# Design review: a minibinder against Group-specific protein

The target is a mostly helical chain annotated as Group-specific protein, and it may be one domain of the full protein. Its binding site spans several helices and a short glycine-rich loop. The site combines a hydrophobic strip edged by charged residues with a more polar patch containing arginine and tyrosine.

Target sequence: MGTENRVLPEHLMMASELEKERKECIQNRQLLYKQMEQANRNGDKIAYVELHDLYQKQNSRDLEISKELSAMYFKKIKNDSSKERKKVLEVADRLEEVGGRKEVVDSIRRNS

Starting design, a minibinder of 91 residues: NNITFKEAQKMDLKNLTFKEFNQAQEALISQLEKPDDPDVTLSDLIKLADRLLKEFARAEKEGVYTDEEVEILRSNLETAVLMIAEKLAKQ

In silico complex, binder last:
């Protein structure tokens, strides 16, 4: 029974912070893409390469966060009759076919 | 300039430029970040992701985009499908 309600679990506080950071990573990638587009239009190859490197660091951090959140939040009991689950698994297969990273595809399958 | 999810749903996804593809991906991801929207179902989200994946597969096979553009588009697809899977797990 909930006899010790005085302190929030550290994992719940950390997960909330990770969700915020992931949102920031997504926003940063969108901004960096716009800057890359401008650099490309200007023919500035040096700026483009630097911006692309920063974009990749945000993308890598986003993936790390997603893996940590998956590990923290939920085991989901899979329901084989779920129409949406079956469709997401088909989408995961297609993502794998086009070179989606193994750890991403595996995470999608586990969360479905 | 950003487009809405509803605009992305209506797009003819054939032969997209990189910019148009990225706009559709941003619309999908932005919709996924929102709290529940009663006008958008999980099935709607899955369908757009799948349509984008199908066009990506075609465009990659035909060499439409540069290697760097392909990398960006694939990363966004990974993000979107991960977020869809998370949303499904929470229902």
């Amino acid at each position: 029974m909930g006899t010790e309600n005085r302190v929030l679990p550290e994992h719940l506080m950390m997960a909330s912070e990770l969700e915020k950071e992931r949102k920031e990573c997504i926003q940063n990638r969108q901004l960096l893409y716009k800057q890359m587009e401008q650099a490309n239009r200007n023919g500035d190859k040096i700026a483009y390469v630097e911006l692309h490197d920063l974009y990749q660091k945000q993308n890598s951090r986003d993936l790390e966060i997603s893996k940590e959140l998956s590990a923290m939040y939920f085991k989901k009991i899979k329901n084989d009759s779920s129409k949406e689950r079956k469709k997401v698994l088909e989408v995961a297969d297609r993502l794998e076919e086009v070179g989606g990273r193994k750890e991403v595809v595996d995470s999608i399958r586990r969360n479905s | 300039n950003n487009i809405t999810f509803k605009e992305a749903q209506k797009m003819d996804l054939k032969n997209l430029t990189f910019k148009e593809f990225n706009q559709a991906q941003e619309a999908l991801i932005s919709q996924l970040e929102k709290p529940d929207d009663p006008d958008v179902t999980l099935s709607d989200l899955i369908k757009l992701a799948d349509r984008l994946l199908k066009e990506f597969a075609r465009a990659e096979k035909e060499g439409v985009y540069t290697d760097e553009e392909v990398e960006i588009l694939r990363s966004n697809l990974e993000t979107a499908v991960l977020m869809i899977a998370e949303k499904l797990a929470k229902q």

All structures and outcomes here are computed rather than measured, with each variant judged by its predicted interface.

The binder mainly uses its third and fourth helices. Helix 3 follows the target from Glu84 to Val98, while helix 4 runs from target Tyr48 across to target Ser112. Helix 2 adds contacts near target Tyr33. Each step is built on and compared with the current lead, the best design up to that point.

## Binder helix 3 and the edges of the site

Step 1 makes the substitution D50I in helix 3, where Asp50 rests against target Val91 and forms a salt bridge with target Arg94. Predicted binding is reduced, and the starting design remains the current lead. The variant cannot be placed reliably on the target. Isoleucine cannot pair with arginine, and its branched, nonpolar side chain may fit poorly at this charged edge.

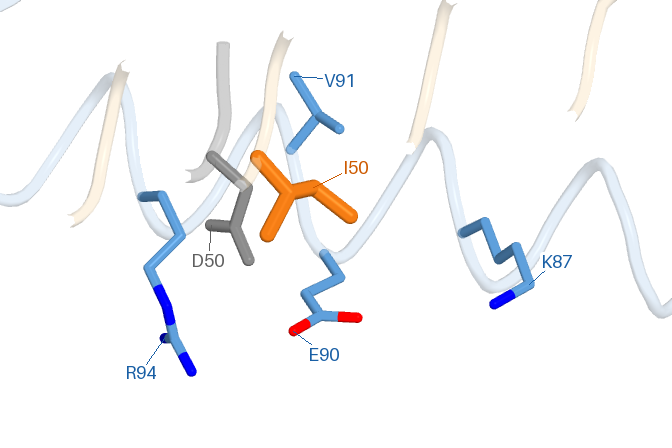
D50I beside target Lys87, Val91 and Arg94, with the old side chain in gray, the new one in orange and target residues in blue. These views use one predicted model apiece and draw its polar contacts as dashes; only those that persist from model to model count as bonds in the text.

Step 2 introduces F18K in helix 2, replacing a phenylalanine that lies against target Tyr33. The calculation favors the change, and it is carried forward. Lys18 has no consistent target partner, but binder Ile72 gains contact with target His52 and a hydrogen bond from its backbone to target Tyr55. Binder Leu53 loses target Val91. The benefit is probably indirect, perhaps through a small adjustment of helix 4.

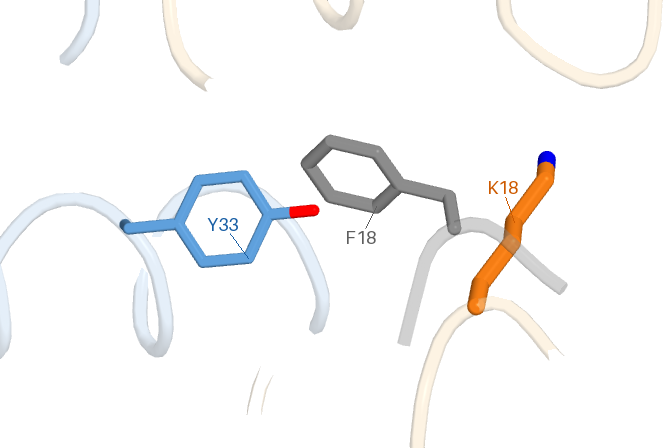
F18K shown with target Tyr33.

Step 3 combines N2E, A57I, M83E and L88P. Binder Asn2, in a loop, only grazes target Lys34, as Ala57 in helix 3 does target Val98. In helix 4, Met83 meets target Ile26, and Leu88 sits among target Glu84, Arg85, Val88 and Ser112. The set is strongly disfavored and is dropped. No dependable complex emerges. Proline could disrupt helix 4, and glutamate is a poor partner for isoleucine, but neither effect is isolated.

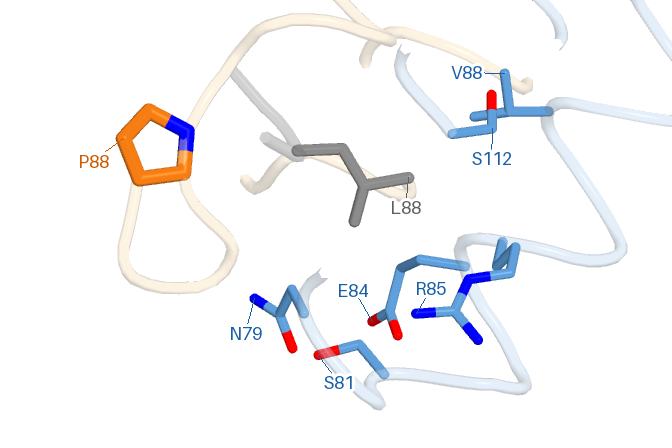
L88P overlaid on the earlier pose, near target Glu84, Arg85, Val88 and Ser112.

Step 4 applies D50I to the design carrying Lys18, in which Asp50 still touches target Val91 and pairs with target Arg94. The variant is predicted to bind more weakly and is set aside. Its placement is again uncertain, suggesting that the substitution in helix 2 does not relieve the mismatch.

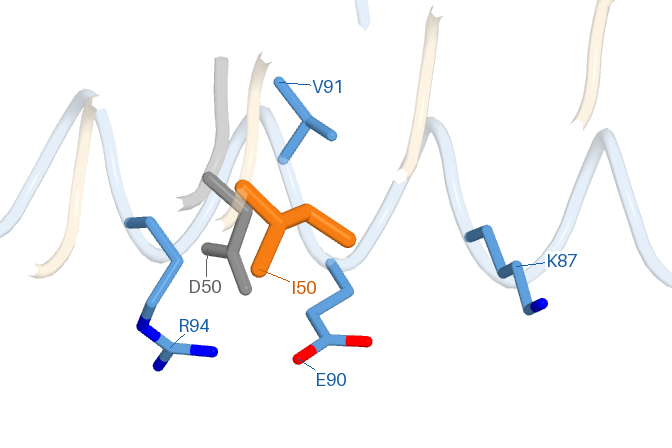
D50I with target Lys87, Glu90, Val91 and Arg94.

## Binder helices 3 and 4 along the hydrophobic strip

Step 5 tests I84Y in helix 4, where Ile84 makes only glancing contact with target Val88. The predicted effect is negative, so isoleucine stays. The model gives no trustworthy contacts for the tyrosine, though its larger ring may be hard to accommodate here.

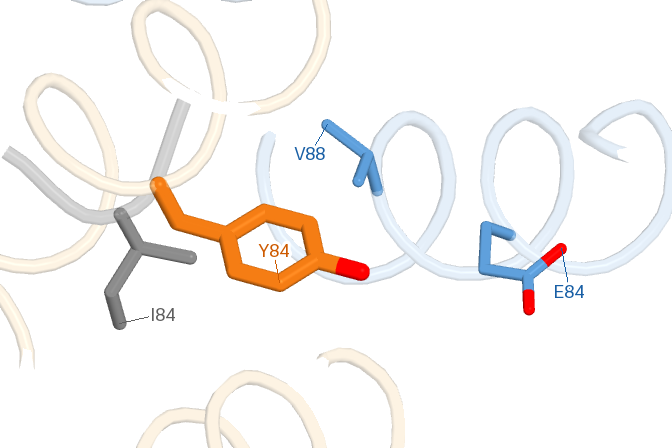
Binder substitution I84Y near target Glu84 and Val88.

Step 6 makes V81M in helix 4, at a valine that lies against target Val91 and Ile108. Predicted binding is improved, and Met81 joins the current lead. Methionine touches the same target residues, but the binder shifts. Its Gln91 gains a hydrogen bond to target Glu84, its Asn22 and Ile72 leave target Tyr33, and its Glu68 leaves target Tyr48. A flexible, unbranched side chain may let the helix settle differently on the strip.

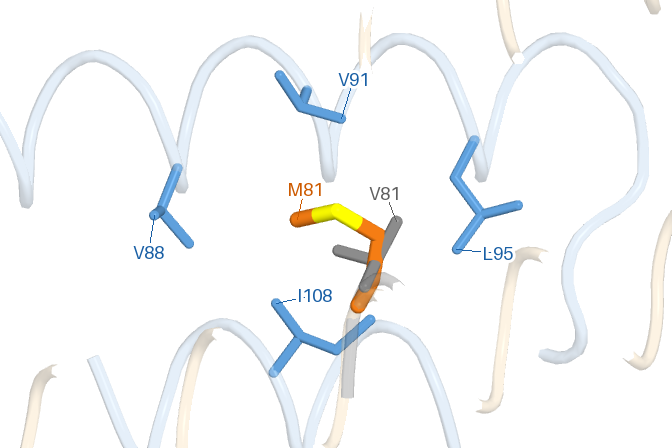
V81M among target Val88, Val91, Leu95 and Ile108.

Step 7 brings together N22F, P38E, D50A and A85V. Binder Asn22 in helix 2 and Pro38 in a loop have no stable target contacts. Asp50 engages target Val91 and Arg94, and Ala85 in helix 4 meets target Ile108 and Asn111. Predicted binding is essentially unchanged, and the set is not adopted. In a shifted pose, Phe22 reaches target Tyr33, Val85 adds target Ser112, and Glu38 stays free. Ala50 loses the salt bridge and only brushes target Lys87 and Val91. Either that bridge is dispensable or the other substitutions offset its loss.

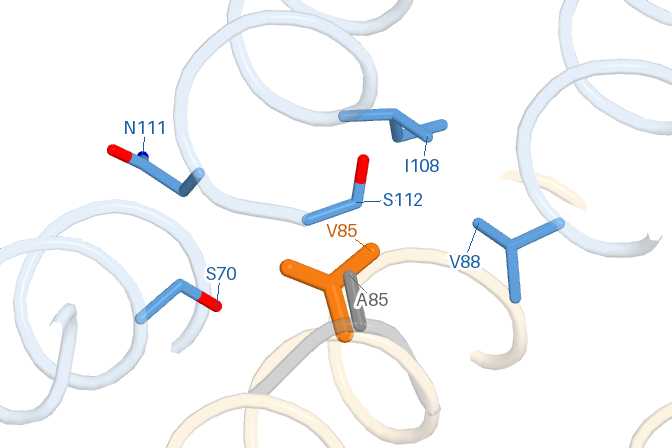
A85V near target Ile108, Asn111 and Ser112, with the old binder overlaid on the new pose.

Step 8 combines D50I, F56L, E60M and L88E. In helix 3, Asp50 pairs with target Arg94, Phe56 leans on target Val98, and Glu60 just reaches the same valine. Binder Leu88 contacts target Glu84, Arg85, Val88 and Ser112. This variant is expected to be a much weaker binder and is discarded. It has no reliable bound arrangement. D50I is already disfavored alone, and Glu88 might add repulsion from target Glu84, but their shares cannot be separated.

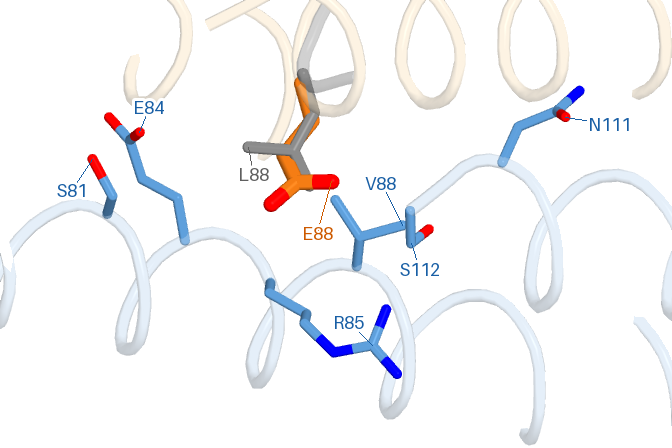
L88E overlaid on the earlier pose, beside target Glu84, Arg85, Val88 and Ser112.

Step 9 makes D50I alone in the design carrying Met81, replacing the aspartate that contacts target Val91 and Arg94. Predicted binding is sharply reduced, and Asp50 stays. Once more the complex is poorly defined. Since alanine is tolerated within the step 7 set, isoleucine's shape or nonpolar bulk may matter beyond the missing charge.

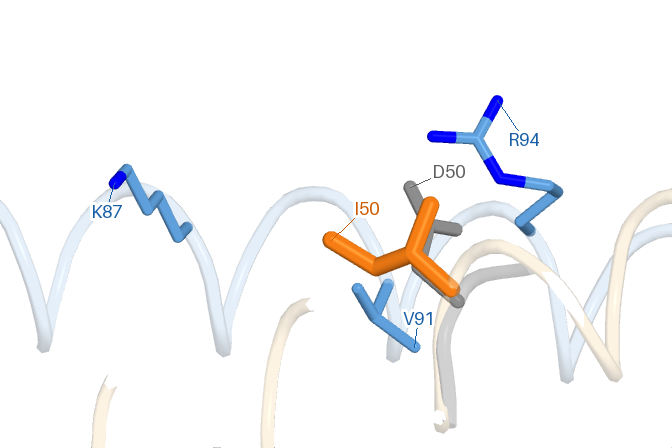
D50I overlaid on the earlier pose, with target Lys87, Val91 and Arg94.

Step 10 isolates E60M, at the helix 3 glutamate that skims target Val98. The predicted effect is neutral, leaving the current lead in place. Met60 makes fuller contact with that valine, while binder Asp50 gains target Lys87 and binder Met81 gains target Leu95. This extra packing appears to add little on its own.

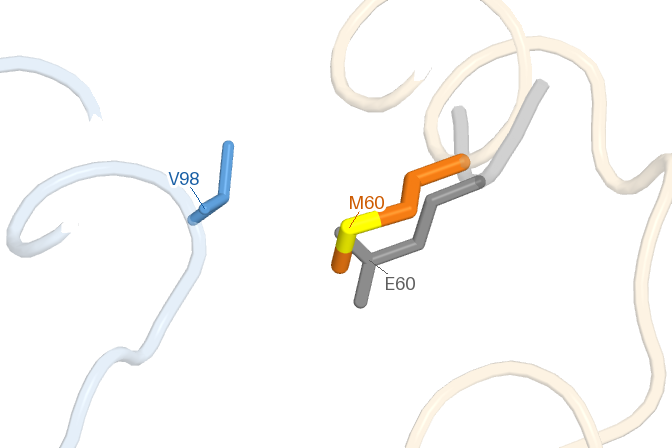
E60M beside target Val98.

Step 11 combines K47D, E60M, A85V and L88K. Binder Lys47 in helix 3 has no lasting target contact, and Glu60 lightly touches target Val98. Ala85 meets target Ile108 and Asn111, while Leu88 lies among target Glu84, Arg85, Val88 and Ser112. The variant is predicted to bind more tightly and becomes the current lead.

Asp47 remains unengaged, Met60 rests on target Val98, and Val85 keeps the alanine's partners. Lys88 lies along target Glu84 and hydrogen bonds to the backbone of target Ser112. As the binder shifts, its Glu71 gains hydrogen bonds to target His52 and Gln56, and its Ile72 regains target Tyr33. Binder Leu82 loses target Ile108, and binder Gln91 loses its bond to target Glu84. Lysine plausibly suits this polar edge, but the gain belongs to the whole set.

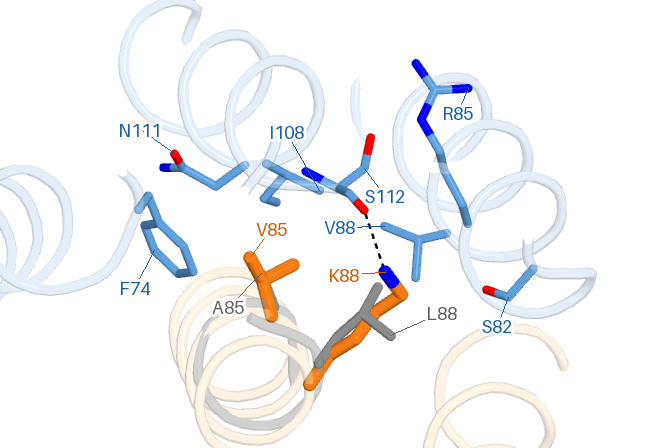
L88K and A85V near target Arg85, Ile108, Asn111 and Ser112, with the old binder overlaid on the new pose.

Step 12 makes M81G, removing the side chain that contacts target Val91 and Ile108. The calculation shows no clear preference, and Met81 is retained. Gly81 scarcely reaches target Ile108. Binder Leu53 picks up target Val91, binder Asp50 moves its packing from that valine to target Arg94, and binder Ser43 hydrogen bonds to target Lys87. These contacts may compensate. The gain in step 6 may also owe more to removing valine than to adding methionine.

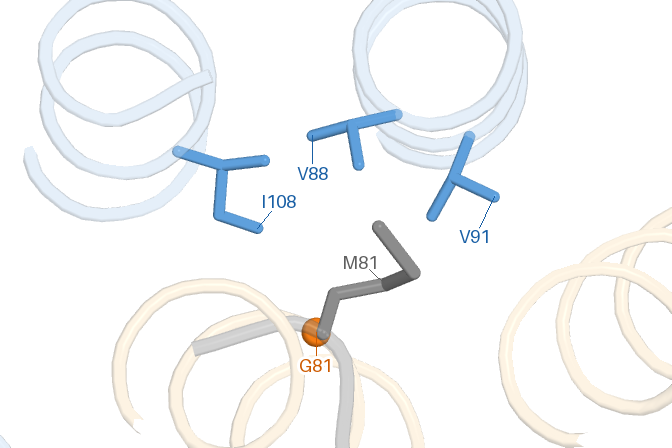
M81G with target Val88, Val91 and Ile108.

## Binder helix 2 and the tip of helix 4

Step 13 tests K90F at the tip of helix 4, where Lys90 forms a salt bridge with target Glu19 and touches target Tyr73. Predicted binding is about the same, so lysine stays. Phe90 keeps the tyrosine contact without the bridge, suggesting that the charge pair contributes little or that aromatic packing replaces it.

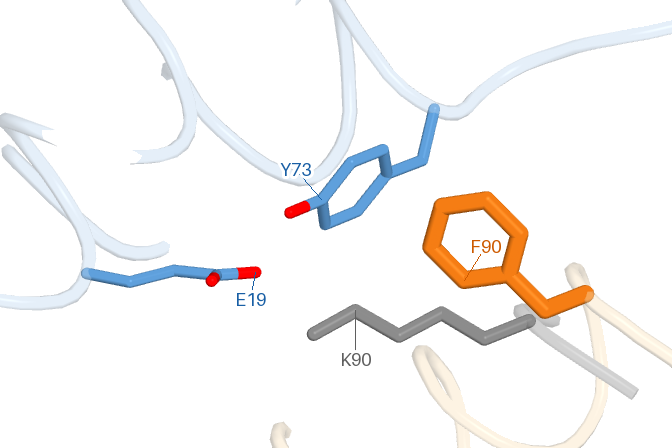
K90F beside target Glu19 and Tyr73.

Step 14 introduces N22I in helix 2, where Asn22 now makes marginal contact with target Tyr33. The substitution is neither favored nor disfavored and is not kept. Ile22 does settle against the ring. As with Phe22 in step 7, covering this tyrosine from helix 2 seems to offer little.

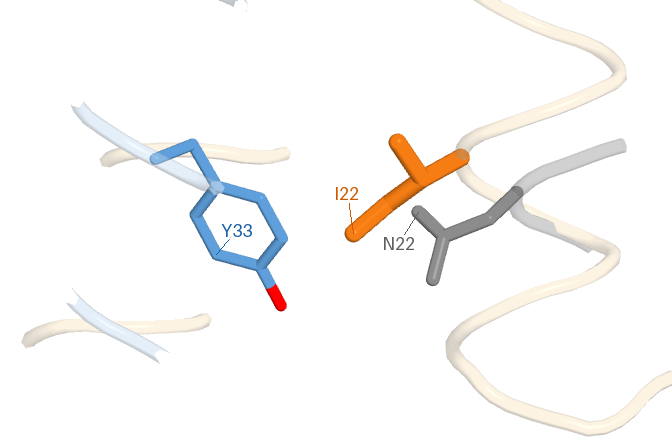
N22I next to target Tyr33.

Step 15 combines E33V, L42H, K54A and K90I. Binder Glu33 in helix 2 touches target Ile26. In helix 3, Leu42 meets target Glu84, and Lys54 lies against the similarly charged target Arg94. Binder Lys90 engages target Glu19 and Tyr73. The predicted effect is strongly negative, and the current lead stands.

The binder moves, taking Val33 to target Ser66 and Leu69, and Ile90 to target Phe74. His42 contacts target Ile77 and Glu84 and forms a backbone hydrogen bond with target Lys78, while Ala54 stays on target Arg94. Binder Glu71 loses its bonds to target His52 and Gln56, and binder Ile72 loses target Tyr33. The displacement may explain the result, but it cannot be traced to one substitution.

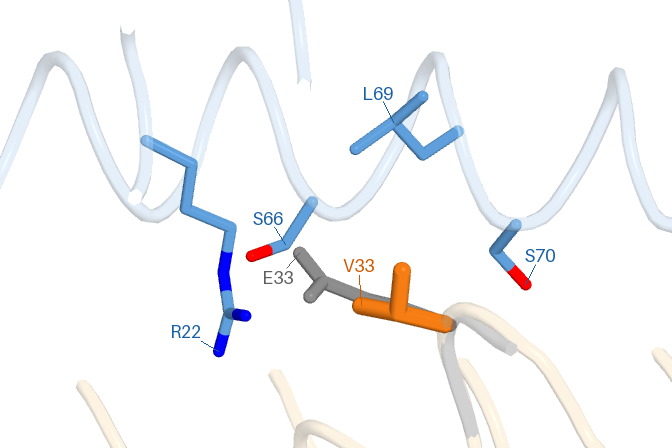
E33V near target Arg22, Ser66 and Leu69, with the old binder overlaid on the new pose.

## Binder helix 4 at the target loop and polar patch

Step 16 makes R74Q in helix 4. Arg74 hydrogen bonds to the backbone of target Val98 and Gly99 and lies over target Gly99 and Gly100. The calculation disfavors the substitution, so arginine remains. Gln74 keeps the bond to Gly99 and the contact with Gly100 but loses the bond to Val98. Elsewhere, binder Lys88 gains a salt bridge with target Asp80, and the backbone of binder Ile72 bonds to target Tyr55. Arginine's reach and multiple hydrogen bond donors probably suit the loop's carbonyls better.

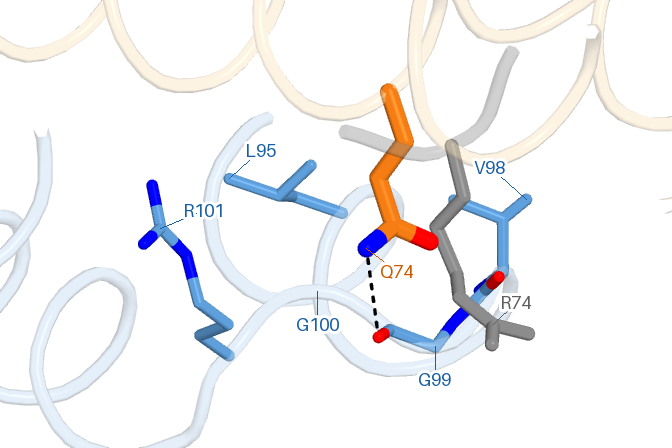
R74Q with target Val98, Gly99, Gly100 and Arg101.

Step 17 tests E78H. Binder Glu78 rests on target Leu95 and Val104 and holds target Arg101 through both a salt bridge and a bond to its backbone. A weaker binder is expected, and glutamate is kept. His78 preserves the packing and backbone bond and adds packing against target Gly100 and Arg101, but the salt bridge disappears. The pose shifts, separating binder Glu71 from target His52 and Gln56, and binder Ile72 from target Tyr33. Negative charge appears more useful here than added contact.

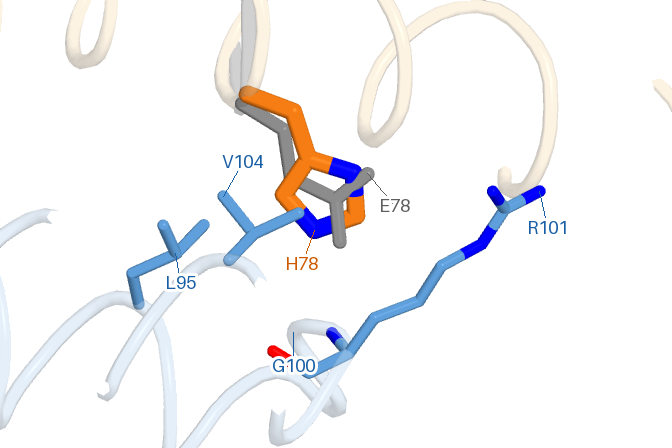
E78H among target Leu95, Gly100, Arg101 and Val104.

Step 18 combines I46Y, A57E, E71T and T79E. In helix 3, Ile46 contacts target Glu84, Lys87 and Val88, and Ala57 grazes target Val98. In helix 4, Glu71 bonds to target His52 and Gln56, while Thr79 touches target Ile26 and bonds to target Arg29 and Asp62. Predicted binding is greatly reduced, and none of these is carried forward.

In the altered pose, Tyr46 retains target Lys87 and Val88, and Glu57 meets target Val98 but approaches the negative target Glu97. Thr71 and Glu79 have no consistent partners, and binder Ile72 loses target Tyr33, Met36 and Tyr55. Lost hydrogen bonds, lost packing and repulsion could all contribute.

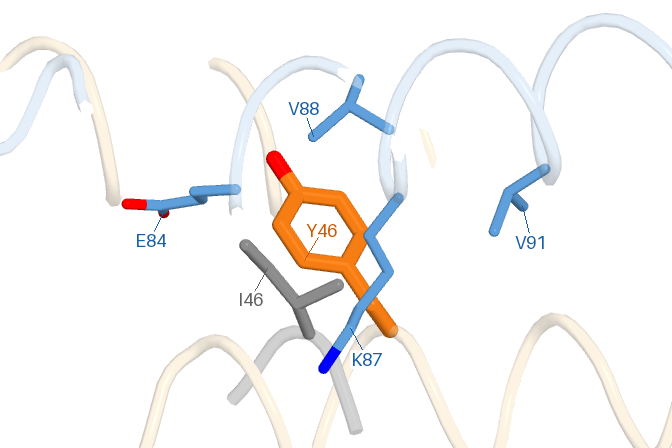
I46Y beside target Glu84, Lys87, Val88 and Val91.

Step 19 introduces N76M in helix 4, replacing an asparagine that hydrogen bonds to target Arg29. The variant is predicted to bind more weakly, so Asn76 stays. Met76 lies against target Arg29, Gln30 and Tyr55. Binder Leu73 gains target Tyr33, and the backbones of binder Ile72 and Ser75 bond to target Tyr55 and Arg29, respectively. However, the asparagine's bond is gone, as is the one from binder Thr79 to target Asp62. Extra packing seems a poor exchange for this polar network.

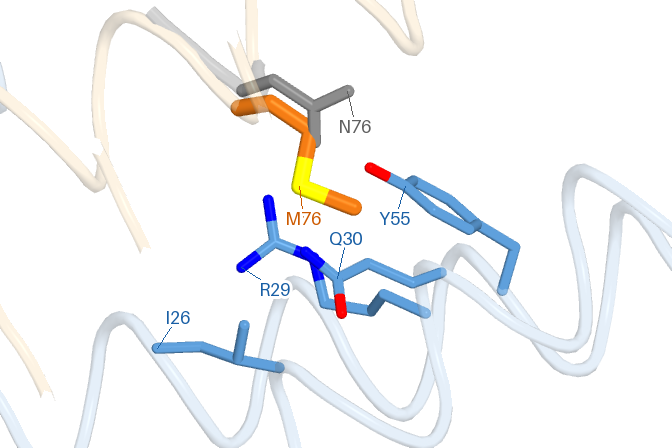
N76M with target Ile26, Arg29, Gln30 and Tyr55.

## The whole interface

The best design in the series comes from step 11 and carries F18K, K47D, E60M, V81M, A85V and L88K. It is predicted to bind far more tightly than the starting design, and its interface is modelled with confidence.

Final sequence: NNITFKEAQKMDLKNLTKKEFNQAQEALISQLEKPDDPDVTLSDLIDLADRLLKEFARAMKEGVYTDEEVEILRSNLETAMLMIVEKKAKQ

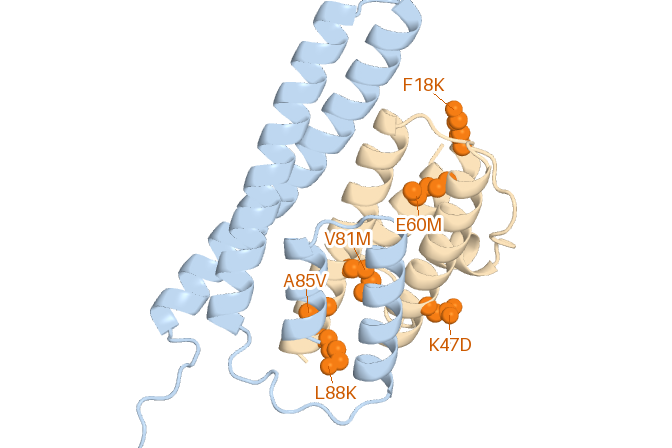
The final complex, with the target in pale blue, the binder in pale orange and side chains that differ from the start as orange spheres.

The predictions favor specific polar side chains in the middle of binder helix 4: Arg74 for the backbone of target Val98 and Gly99, Asn76 for target Arg29, and Glu78 for target Arg101. Each is supported by a single substitution. The hydrogen bonds of binder Glu71 and Thr79 also look worth preserving, although those positions are changed only within a larger set.

Around these, the favored model places nonpolar side chains on nonpolar target surface. Binder Ile46, Leu53, Phe56, Met60, Met81, Leu82 and Val85 cover the strip formed by target Val88, Val91, Leu95, Val98, Val104 and Ile108, while binder Ile72 covers target Tyr33, Met36 and Tyr55. The calculation prefers methionine to valine at binder position 81, though bulk there appears optional, and lysine to phenylalanine at position 18. Binder Lys88 is favored as part of a set, and positions 22, 60 and 90 tolerate the single substitutions tried.

The predictions argue against isoleucine at binder position 50, tyrosine at 84 and, less certainly, proline or glutamate at 88. They also disfavor giving up the hydrogen bonds and charge pairing in the middle of helix 4 in return for more packing.